Scientist: The target is a tail assembly chaperone: MATTKKSETKKTNSELALEAHDREVKNAKQAKTSEMENMMGKTKEITLCKGTDKEYTVVLQFPGVGRAMEIEDIAANRYNNLALSIFMQECVKDVIVSPKISSVNYWNSHPGLDELTPQVVNFLNKGLAGQL

The starting antibody Fv, with its heavy (HC) and light (LC) chains each numbered sequentially, is: VH: QVQLVQSGAEVKKPGASVKVSCKASGYTFIFYSINWVRQAPGQGLEWMGWINPQFGKTNYAQKVQGRVTMTADTSTSTAYMDLRSLRSDDTAVYYCARIDEGYSSEIKIVWGQGTTVTVSS VL: DIVMTQTPLSLSVTPGQPASISCKSSQSLVDSDGDTGLYWYLQKPGQPPQLLIYKASTRASGVPDRFSGSGSGTDFTLKISRVEAEDVGIYYCMQDLHNPFTFGQGTKVEIK

Predicted starting complex, target first:
């Protein structure tokens, strides 16, 4: 059986150490220059059912990147559609901060859930993009 | 009524790109993902990928990975499929579709009318 | 990738007679909830596909009861108890349990 005489370039320990150092320096520079205003805690006011006798205002607060990503992960169903009940159950905990809403049952007696939900999605996406 | 209306037929040369649009109406666009499926003349159906407009997530079939970009414009309720570096075997009818899941787990599929893309010299 | 294999690829049927189409998947299509991610579509000439069966055996709304789906795991069958002229077209099985979603090659059904 013939042995292949293919030579691969093998990096020395010194070359590997330099590459690791260069990567560390590059990463530190990028972290410093890419820093932005903290999105956590930023708010948005939404007026629902505007111009009707059922008009009301909701205040959203950005719950941080980790929590926003968690909400997005659990709120997709098996068809990759929005799982509305799960999404809103999570958002009333720490995204929808005024009025104080303990469960989605609030919308049994308040209109505008269909108007609100897309705006909450957009708010979380803007927060994840650093654009609040 | 739920509708998906696609852009018109396209004729392209090899190496070009095509961008097919799929305008949704009759439902809340960001609640549902859009799937793209194509069918070459006289051939079967081939799934290309889906886009989740609510979060901008995509998943592409490996066969078209690197050549396809799927996007959604929530302000116009329109999904797009951009296929680059076209080859003659990309000649097909391109469909957008969404899965409409019912209250009782009933499933319906809404299809666009199809967009014929012809890639020829 | 999950391979979906349909047999036969072509069927010529006398009107009023039954038809049967097999679909085999390269892996189980049963999810963690016990549901089966197996679909049957009919594509009539010049039209987009239309859903006939989902979850292997559940008829979609508006689909006549002469269509039935059966099978489990990896082996599935679509039956048409009495083929009618409007049933002419190409039948596809499809799975959505595993990415990428995949279709069978299609079975063309014609009237003799």
């Amino acid at each position: 059986m013939a042995t292949t005489k293919k030579s691969e370039t093998k990096k020395t320990n010194s070359e590997l150490a330099l590459e690791a150092h260069d990567r560390e320096v590059k990463n530190a520079k990028q972290a410093k220059t890419s820093e932005m205003e903290n999105m956590m805690g930023k708010t948005k006011e939404i007026t629902l059912c505007k111009g009707t006798d059922k008009e009301y205002t909701v205040v959203l607060q950005f719950p941080g990147v980790g929590r926003a990503m968690e909400i997005e992960d659990i709120a997709a169903n098996r068809y990759n559609n929005l799982a509305l009940s799960i999404f809103m159950q999570e958002c009333v905990k720490d995204v929808i901060v005024s009025p104080k809403i303990s469960s989605v049952n609030y919308w049994n007696s308040h209109p505008g859930l269909d108007e609100l939900t897309p705006q909450v999605v957009n708010f979380l996406n803007k927060g994840l993009a650093g654009q609040l | 009524q739920v509708q998906l209306v696609q852009s018109g037929a396209e004729v392209k040369k090899p190496g070009a790109s095509v961008k097919v649009s799929c305008k949704a109406s009759g439902y809340t666009f960001i609640f549902y993902s859009i799937n793209w499926v194509r069918q070459a003349p006289g051939q079967g159906l081939e799934w290309m990928g889906w886009i989740n407009p609510q979060f901008g997530k995509t998943n592409y079939a490996q066969k078209v990975q690197g050549r396809v970009t799927m996007t959604a414009d929530t302000s116009t309720s329109t999904a797009y499929m951009d296929l680059r570096s076209l080859r003659s075997d990309d000649t097909a009818v391109y469909y957008c579709a969404r899965i409409d899941e019912g209250y009782s787990s009933e499933i319906k599929i809404v299809w666009g009318q199809g967009t014929t893309v012809t890639v020829s010299s | 990738d999950i391979v979906m294999t349909q047999t036969p690829l072509s069927l010529s049927v006398t009107p009023g007679q039954p038809a049967s189409i097999s679909c085999k998947s390269s892996q189980s299509l049963v999810d963690s909830d016990g549901d089966t991610g197996l679909y049957w579509y009919l594509q009539k000439p010049g039209q987009p596909p239309q859903l006939l069966i989902y979850k292997a055996s559940t008829r979609a709304s508006g689909v006549p009861d002469r269509f039935s789906g059966s099978g489990s795991g990896t082996d599935f069958t679509l039956k048409i108890s009495r083929v009618e002229a409007e049933d002419v077209g190409i039948y596809y099985c499809m799975q959505d349990l595993h990415n990428p979603f995949t279709f069978g090659q299609g079975t063309k059904v014609e009237i003799k």

All structures and binding outcomes here are computed predictions, not measurements.

What happens with HC Phe31 to Asp, HC Trp50 to Ala and LC Gly37 to Ala?

Colleague: Predicted binding is weaker. In CDR-H1, HC Phe31 rests against target Leu82, Leu84, Thr117 and Pro118, a largely nonpolar patch that probably suits aspartate poorly. HC Trp50 meets target Asn80, and LC Gly37 grazes target Arg78. The variant cannot be placed reliably, and no single change can be blamed.

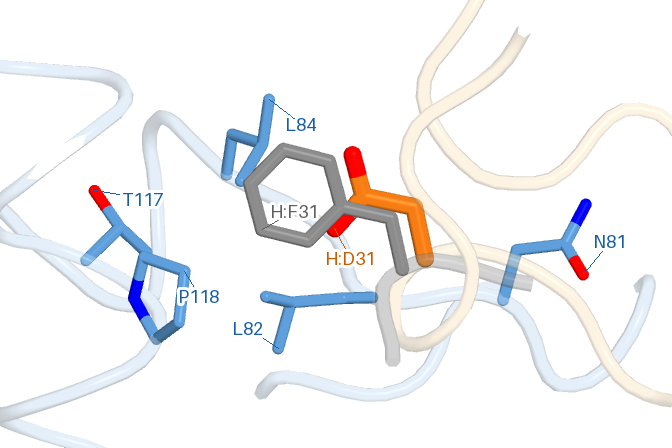
HC Phe31 to Asp is overlaid on the earlier pose, with the old side chain gray, the new orange, and target residues including Leu82, Leu84 and Pro118 blue. These views use one predicted model apiece and draw its polar contacts as dashes; the text follows the consensus of the predictions, so the two can differ.

Scientist: Back on the starting design, what about HC Phe55 to Val in CDR-H2?

Colleague: This is expected to be a weaker binder. The phenylalanine lies against target Glu72, Leu82 and Val121. Valine is also hydrophobic but may be too short to span that surface, although its placement is uncertain.

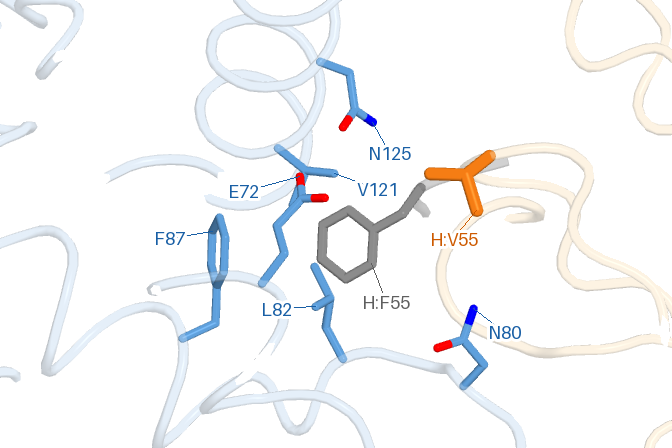
HC Phe55 to Val is shown with target Glu72, Leu82 and Val121.

Scientist: And its neighbour, HC Gln54 to Arg?

Colleague: Predicted binding is stronger, making this the running best. Arginine keeps glutamine's hydrogen bond to the backbone of target Asn80, adds a salt bridge with target Glu72 and reaches target Val121. Nearby, HC Asn52 gains a hydrogen bond to that glutamate, while HC Lys57 loses its salt bridge with target Asp73. The benefit may come from the rearrangement as a whole.

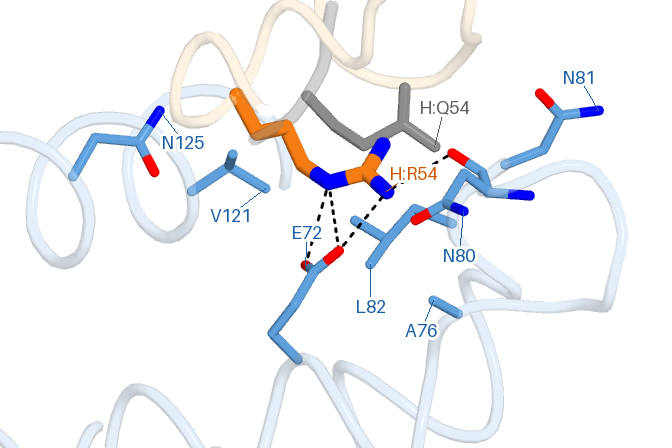
HC Gln54 to Arg is shown with target Glu72, Asn80 and Val121.

Scientist: Building on that, how does LC Phe101 to Arg in CDR-L3 fare?

Colleague: Predicted binding is far weaker. The phenylalanine has no lasting contact with the target and the variant has no dependable pose, so contacts don't explain it. Perhaps the ring supports the pairing of the antibody chains.

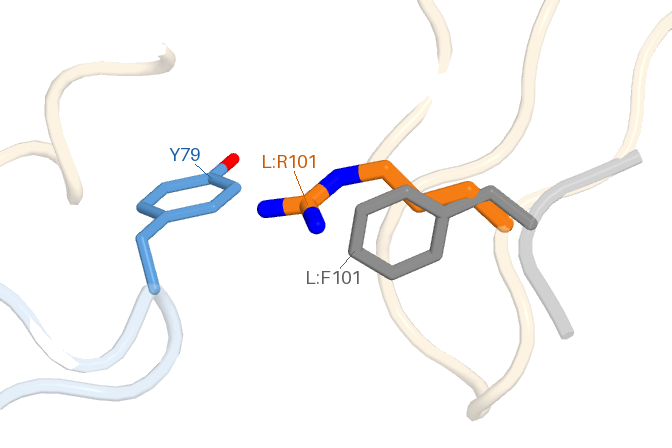
LC Phe101 to Arg is overlaid on the earlier pose with target Tyr79.

Scientist: What does HC Arg54 to His do?

Colleague: Predicted binding is about the same, so arginine stays. Histidine sits against target Asn81 and Leu82 and gives up the salt bridge with target Glu72, while HC Lys57 regains its bridge with target Asp73. These shifts may offset each other, suggesting that a salt bridge from this position is dispensable.

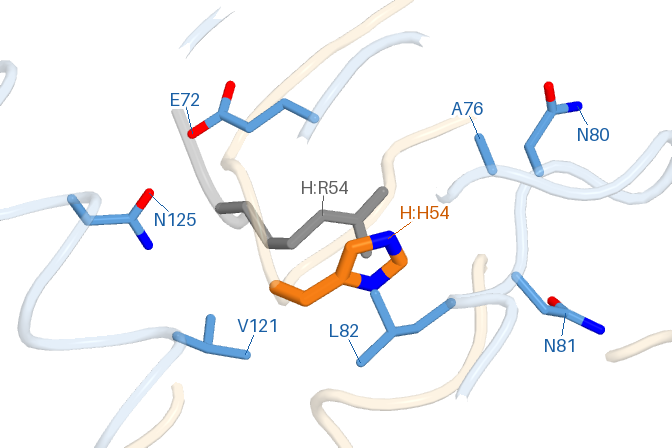
HC Arg54 to His is shown with target Glu72, Asn81 and Leu82.

Scientist: How about HC Phe31 to Tyr?

Colleague: That design is expected to be a stronger binder and becomes the running best. Tyrosine preserves the bond between its backbone and that of target Leu82, and still covers target Leu82, Leu84 and Pro118, though it loses target Thr117. Its added hydroxyl has no evident partner, so the contacts leave the gain unexplained.

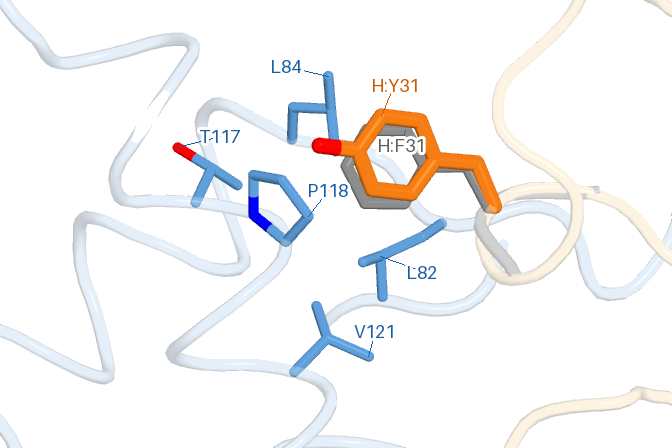
HC Phe31 to Tyr is shown with target Leu82, Leu84 and Pro118.

Scientist: Suppose HC Tyr31 to His, HC Arg54 to Lys and LC Tyr39 to Phe come together?

Colleague: Predicted binding is much weaker, with no trustworthy placement. Histidine offers the nonpolar patch a smaller, more polar ring. Lysine keeps the charge but lacks arginine's branched head for bonding to target Glu72 and Asn80. In CDR-L1, phenylalanine lacks the hydroxyl of LC Tyr39, which hydrogen-bonds to target Tyr79. Any of these could contribute.

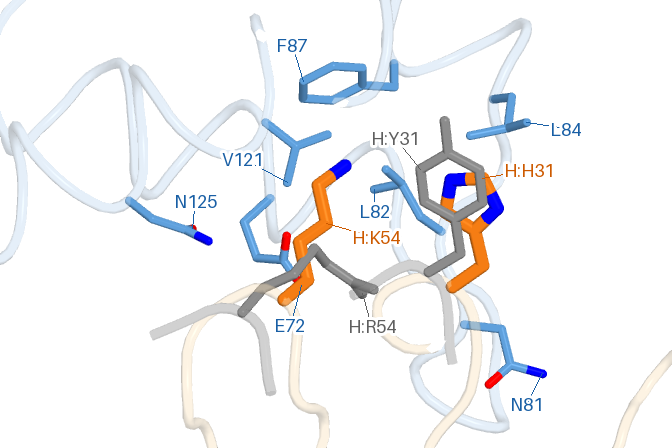
HC Tyr31 to His and HC Arg54 to Lys are overlaid on the earlier pose with target Glu72, Leu82 and Leu84.

Scientist: What comes of HC Asn52 to Arg, HC Arg54 to Ser and LC Gly37 to Arg?

Colleague: Predicted binding is stronger, and all three enter the running best. Within CDR-H2, HC Arg52 takes over the salt bridge with target Glu72 and lies along target Asn80, while HC Ser54 bonds through its backbone to target Asn125. LC Arg37 replaces LC Tyr39 in hydrogen-bonding to target Tyr79, despite the nearby positive charge of target Arg78. The backbones of LC Asp96 and LC Leu97 also gain bonds to that target arginine. The changes' separate effects are unknown.

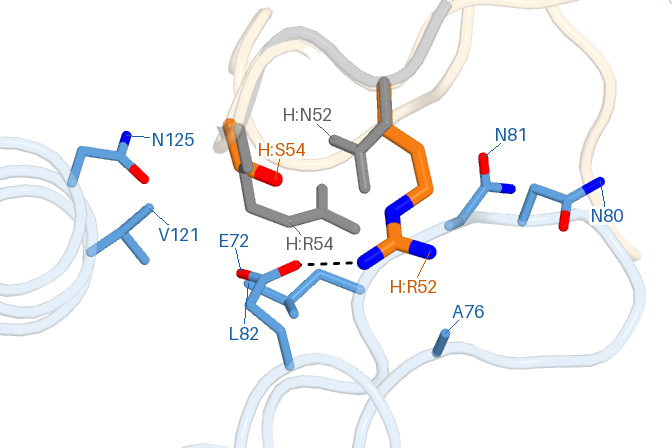
HC Arg54 to Ser and HC Asn52 to Arg are shown with target Glu72, Asn80 and Asn125.

Scientist: And HC Ser33 to Ala, HC Pro53 to Thr, HC Ile99 to Val and HC Lys108 to Arg?

Colleague: The result is expected to be a stronger binder, so all four carry forward. HC Ala33 loses serine's side-chain hydrogen bonds, but both it and HC Val99 keep their backbone bonds to target Asn81. HC positions 53 and 108 have no consistent target contact before or after. HC Arg52 gains contact with target Ala76 and a hydrogen bond to target Asn80. Smaller side chains may let the loops settle better, though no change is isolated.

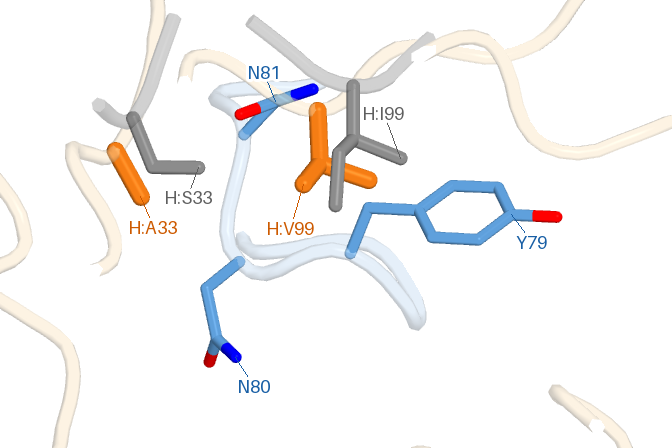
HC Ser33 to Ala and HC Ile99 to Val are shown with target Tyr79, Asn80 and Asn81.

Scientist: What about HC Tyr31 to Asn, HC Trp50 to Thr, HC Ser105 to Trp and LC His98 to Tyr?

Colleague: Predicted binding is far weaker. HC Asn31 keeps the backbone bond but loses contact with target Leu84, Thr117 and Pro118. HC Thr50 still meets target Asn80, while neither new aromatic residue finds a stable target partner. HC Arg52 also loses a salt bridge with target Asp73, so several losses probably add up.

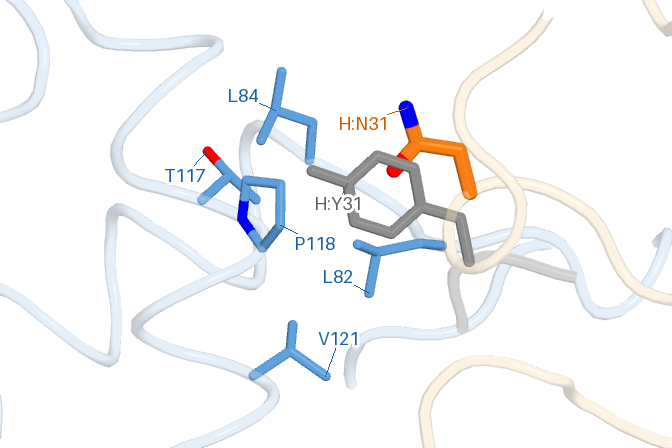
HC Tyr31 to Asn is shown with target Leu84, Thr117 and Pro118.

Scientist: How do HC Tyr31 to Arg, HC Tyr32 to Gly, HC Ser105 to Met and HC Ile107 to Leu fare?

Colleague: This design is expected to be a much weaker binder, and its position on the target is unresolved. CDR-H1 loses both the ring over the nonpolar patch and the ring against target Asn81. The CDR-H3 changes alter residues beside target Tyr79. Lost aromatic packing is a plausible cause, but unproven.

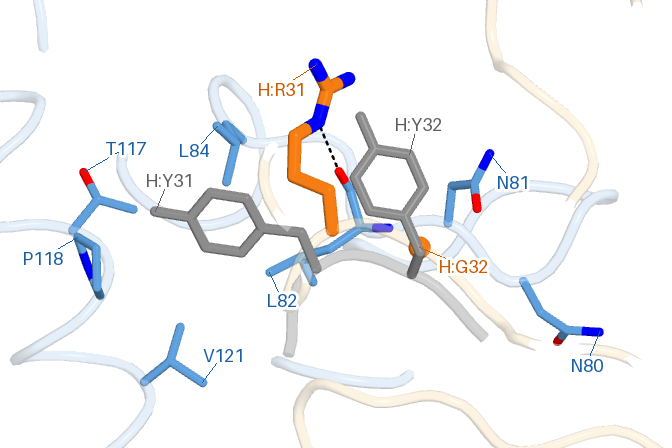
HC Tyr31 to Arg and HC Tyr32 to Gly are shown with target Asn81, Leu84 and Pro118.

Scientist: And HC Glu101 to Pro alone, in CDR-H3?

Colleague: Predicted binding is weaker. Proline touches target Tyr79 as glutamate does, but LC Asp96 loses its salt bridge with target Arg78 and leans on that tyrosine. Proline's constrained backbone may shift how the loops hold this stretch of the target.

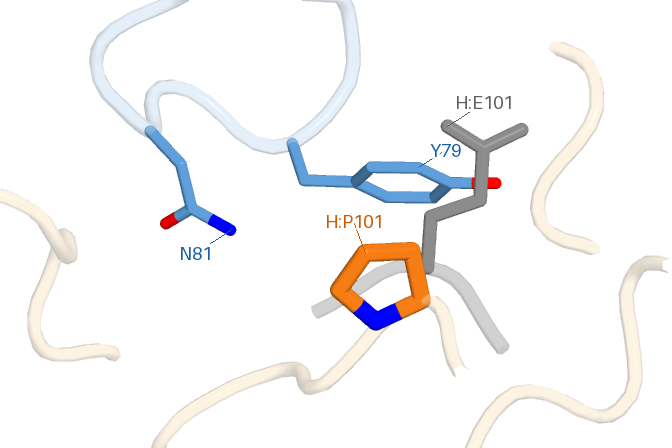
HC Glu101 to Pro is shown with target Tyr79 and Asn81.

Scientist: What happens with just HC Tyr31 to Gln?

Colleague: It is expected to be a weaker binder. Glutamine keeps the backbone bond to target Leu82, adds another hydrogen bond there and still touches target Leu84, but loses target Thr117 and Pro118. This single change suggests that a ring covering the patch is worth more than an extra polar bond.

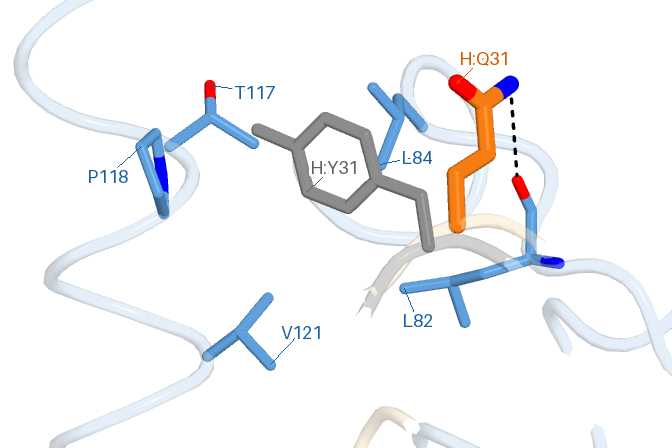
HC Tyr31 to Gln is shown with target Leu82, Leu84, Thr117 and Pro118.

Scientist: How about HC Tyr31 to Gly, HC Ile107 to Arg and LC Asp96 to Glu?

Colleague: Together they make predicted binding far weaker. Glycine retains only the backbone bond to target Leu82. HC Arg107 adds a hydrogen bond to target Tyr79, but LC Glu96 loses aspartate's salt bridge and backbone bond with target Arg78, which pairs with LC Asp31 instead. Both the uncovered patch and the longer acid may matter.

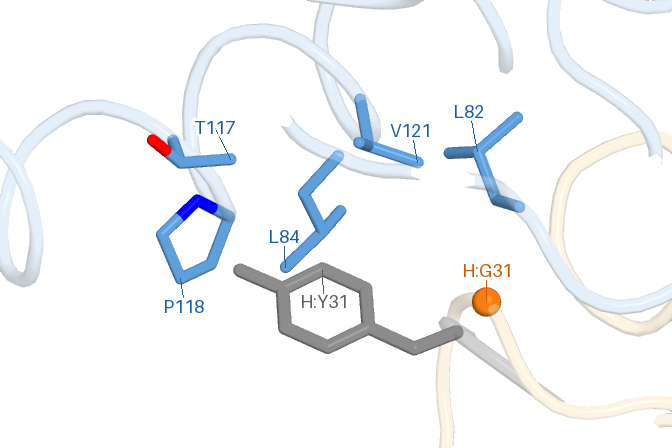
HC Tyr31 to Gly is shown with target Leu82, Leu84 and Pro118.

Scientist: What does HC Tyr32 to Trp do?

Colleague: Predicted binding is weaker. Either ring rests against target Asn81, but with tryptophan, HC Ser54 loses a hydrogen bond to target Glu72 and LC Asp96 loses its bridge with target Arg78. The extra bulk may nudge the whole interface.

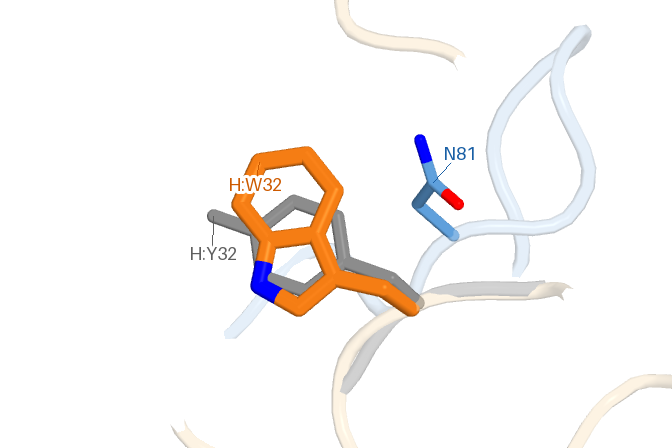
HC Tyr32 to Trp is shown with target Asn81.

Scientist: And HC Ala33 to His, HC Arg52 to Tyr, HC Phe55 to Lys and LC His98 to Gln?

Colleague: That is expected to be a far weaker binder. HC Tyr52 only brushes the target, losing arginine's bonds to target Asp73 and Asn80. HC Lys55 pairs with target Glu72 but gives up target Val121, Leu124 and Leu128. HC His33 adds a bond to the backbone of target Asn80, and LC Gln98 has no lasting contact. The new polar bonds apparently cannot offset the losses.

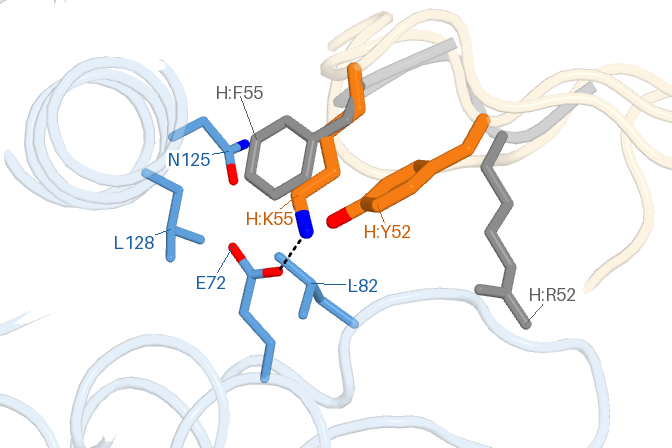
HC Phe55 to Lys and HC Arg52 to Tyr are shown with target Glu72, Asn125 and Leu128, with the old binder overlaid on the new pose.

Scientist: Which design is best overall?

Colleague: It carries HC Tyr31, Ala33, Arg52, Thr53, Ser54, Val99 and Arg108, plus LC Arg37. Its interface is confidently modelled, and predicted binding is far stronger than at the start: VH: QVQLVQSGAEVKKPGASVKVSCKASGYTFIYYAINWVRQAPGQGLEWMGWIRTSFGKTNYAQKVQGRVTMTADTSTSTAYMDLRSLRSDDTAVYYCARVDEGYSSEIRIVWGQGTTVTVSS VL: DIVMTQTPLSLSVTPGQPASISCKSSQSLVDSDGDTRLYWYLQKPGQPPQLLIYKASTRASGVPDRFSGSGSGTDFTLKISRVEAEDVGIYYCMQDLHNPFTFGQGTKVEIK

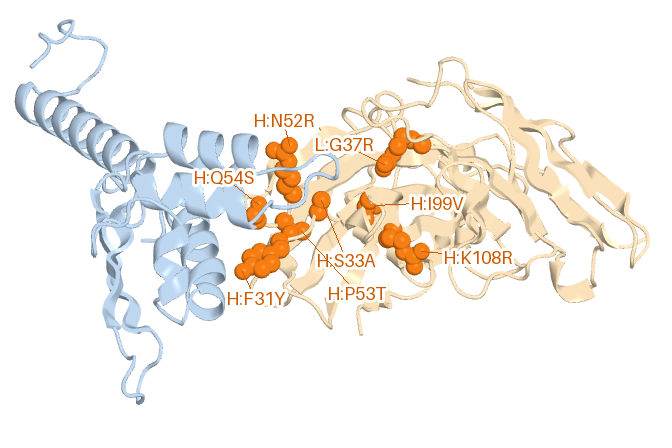
The final complex shows the target in pale blue, the binder in pale orange and side chains that differ from the start as orange spheres.

Scientist: So what does this target want from a binder?

Colleague: The predictions favor aromatic rings on its nonpolar helical surfaces: HC Tyr31 over target Leu84 and Pro118, and HC Phe55 against target Val121, Leu124 and Leu128. They also favor positive charge facing target Glu72 and Asp73, supplied here by HC Arg52 and Lys57.

The target loop from Arg78 to Leu82 is held by backbone hydrogen bonds, with compact HC Ala33 and Val99 and aromatic HC Tyr32 and Trp50 alongside, and LC Asp96 paired with target Arg78. Several of these preferences rest only on grouped changes.

Single changes argue against glutamine at HC 31, tryptophan at HC 32, valine at HC 55, proline at HC 101 and arginine at LC 101. More broadly, the predictions discourage trading aromatic packing for extra polar bonds.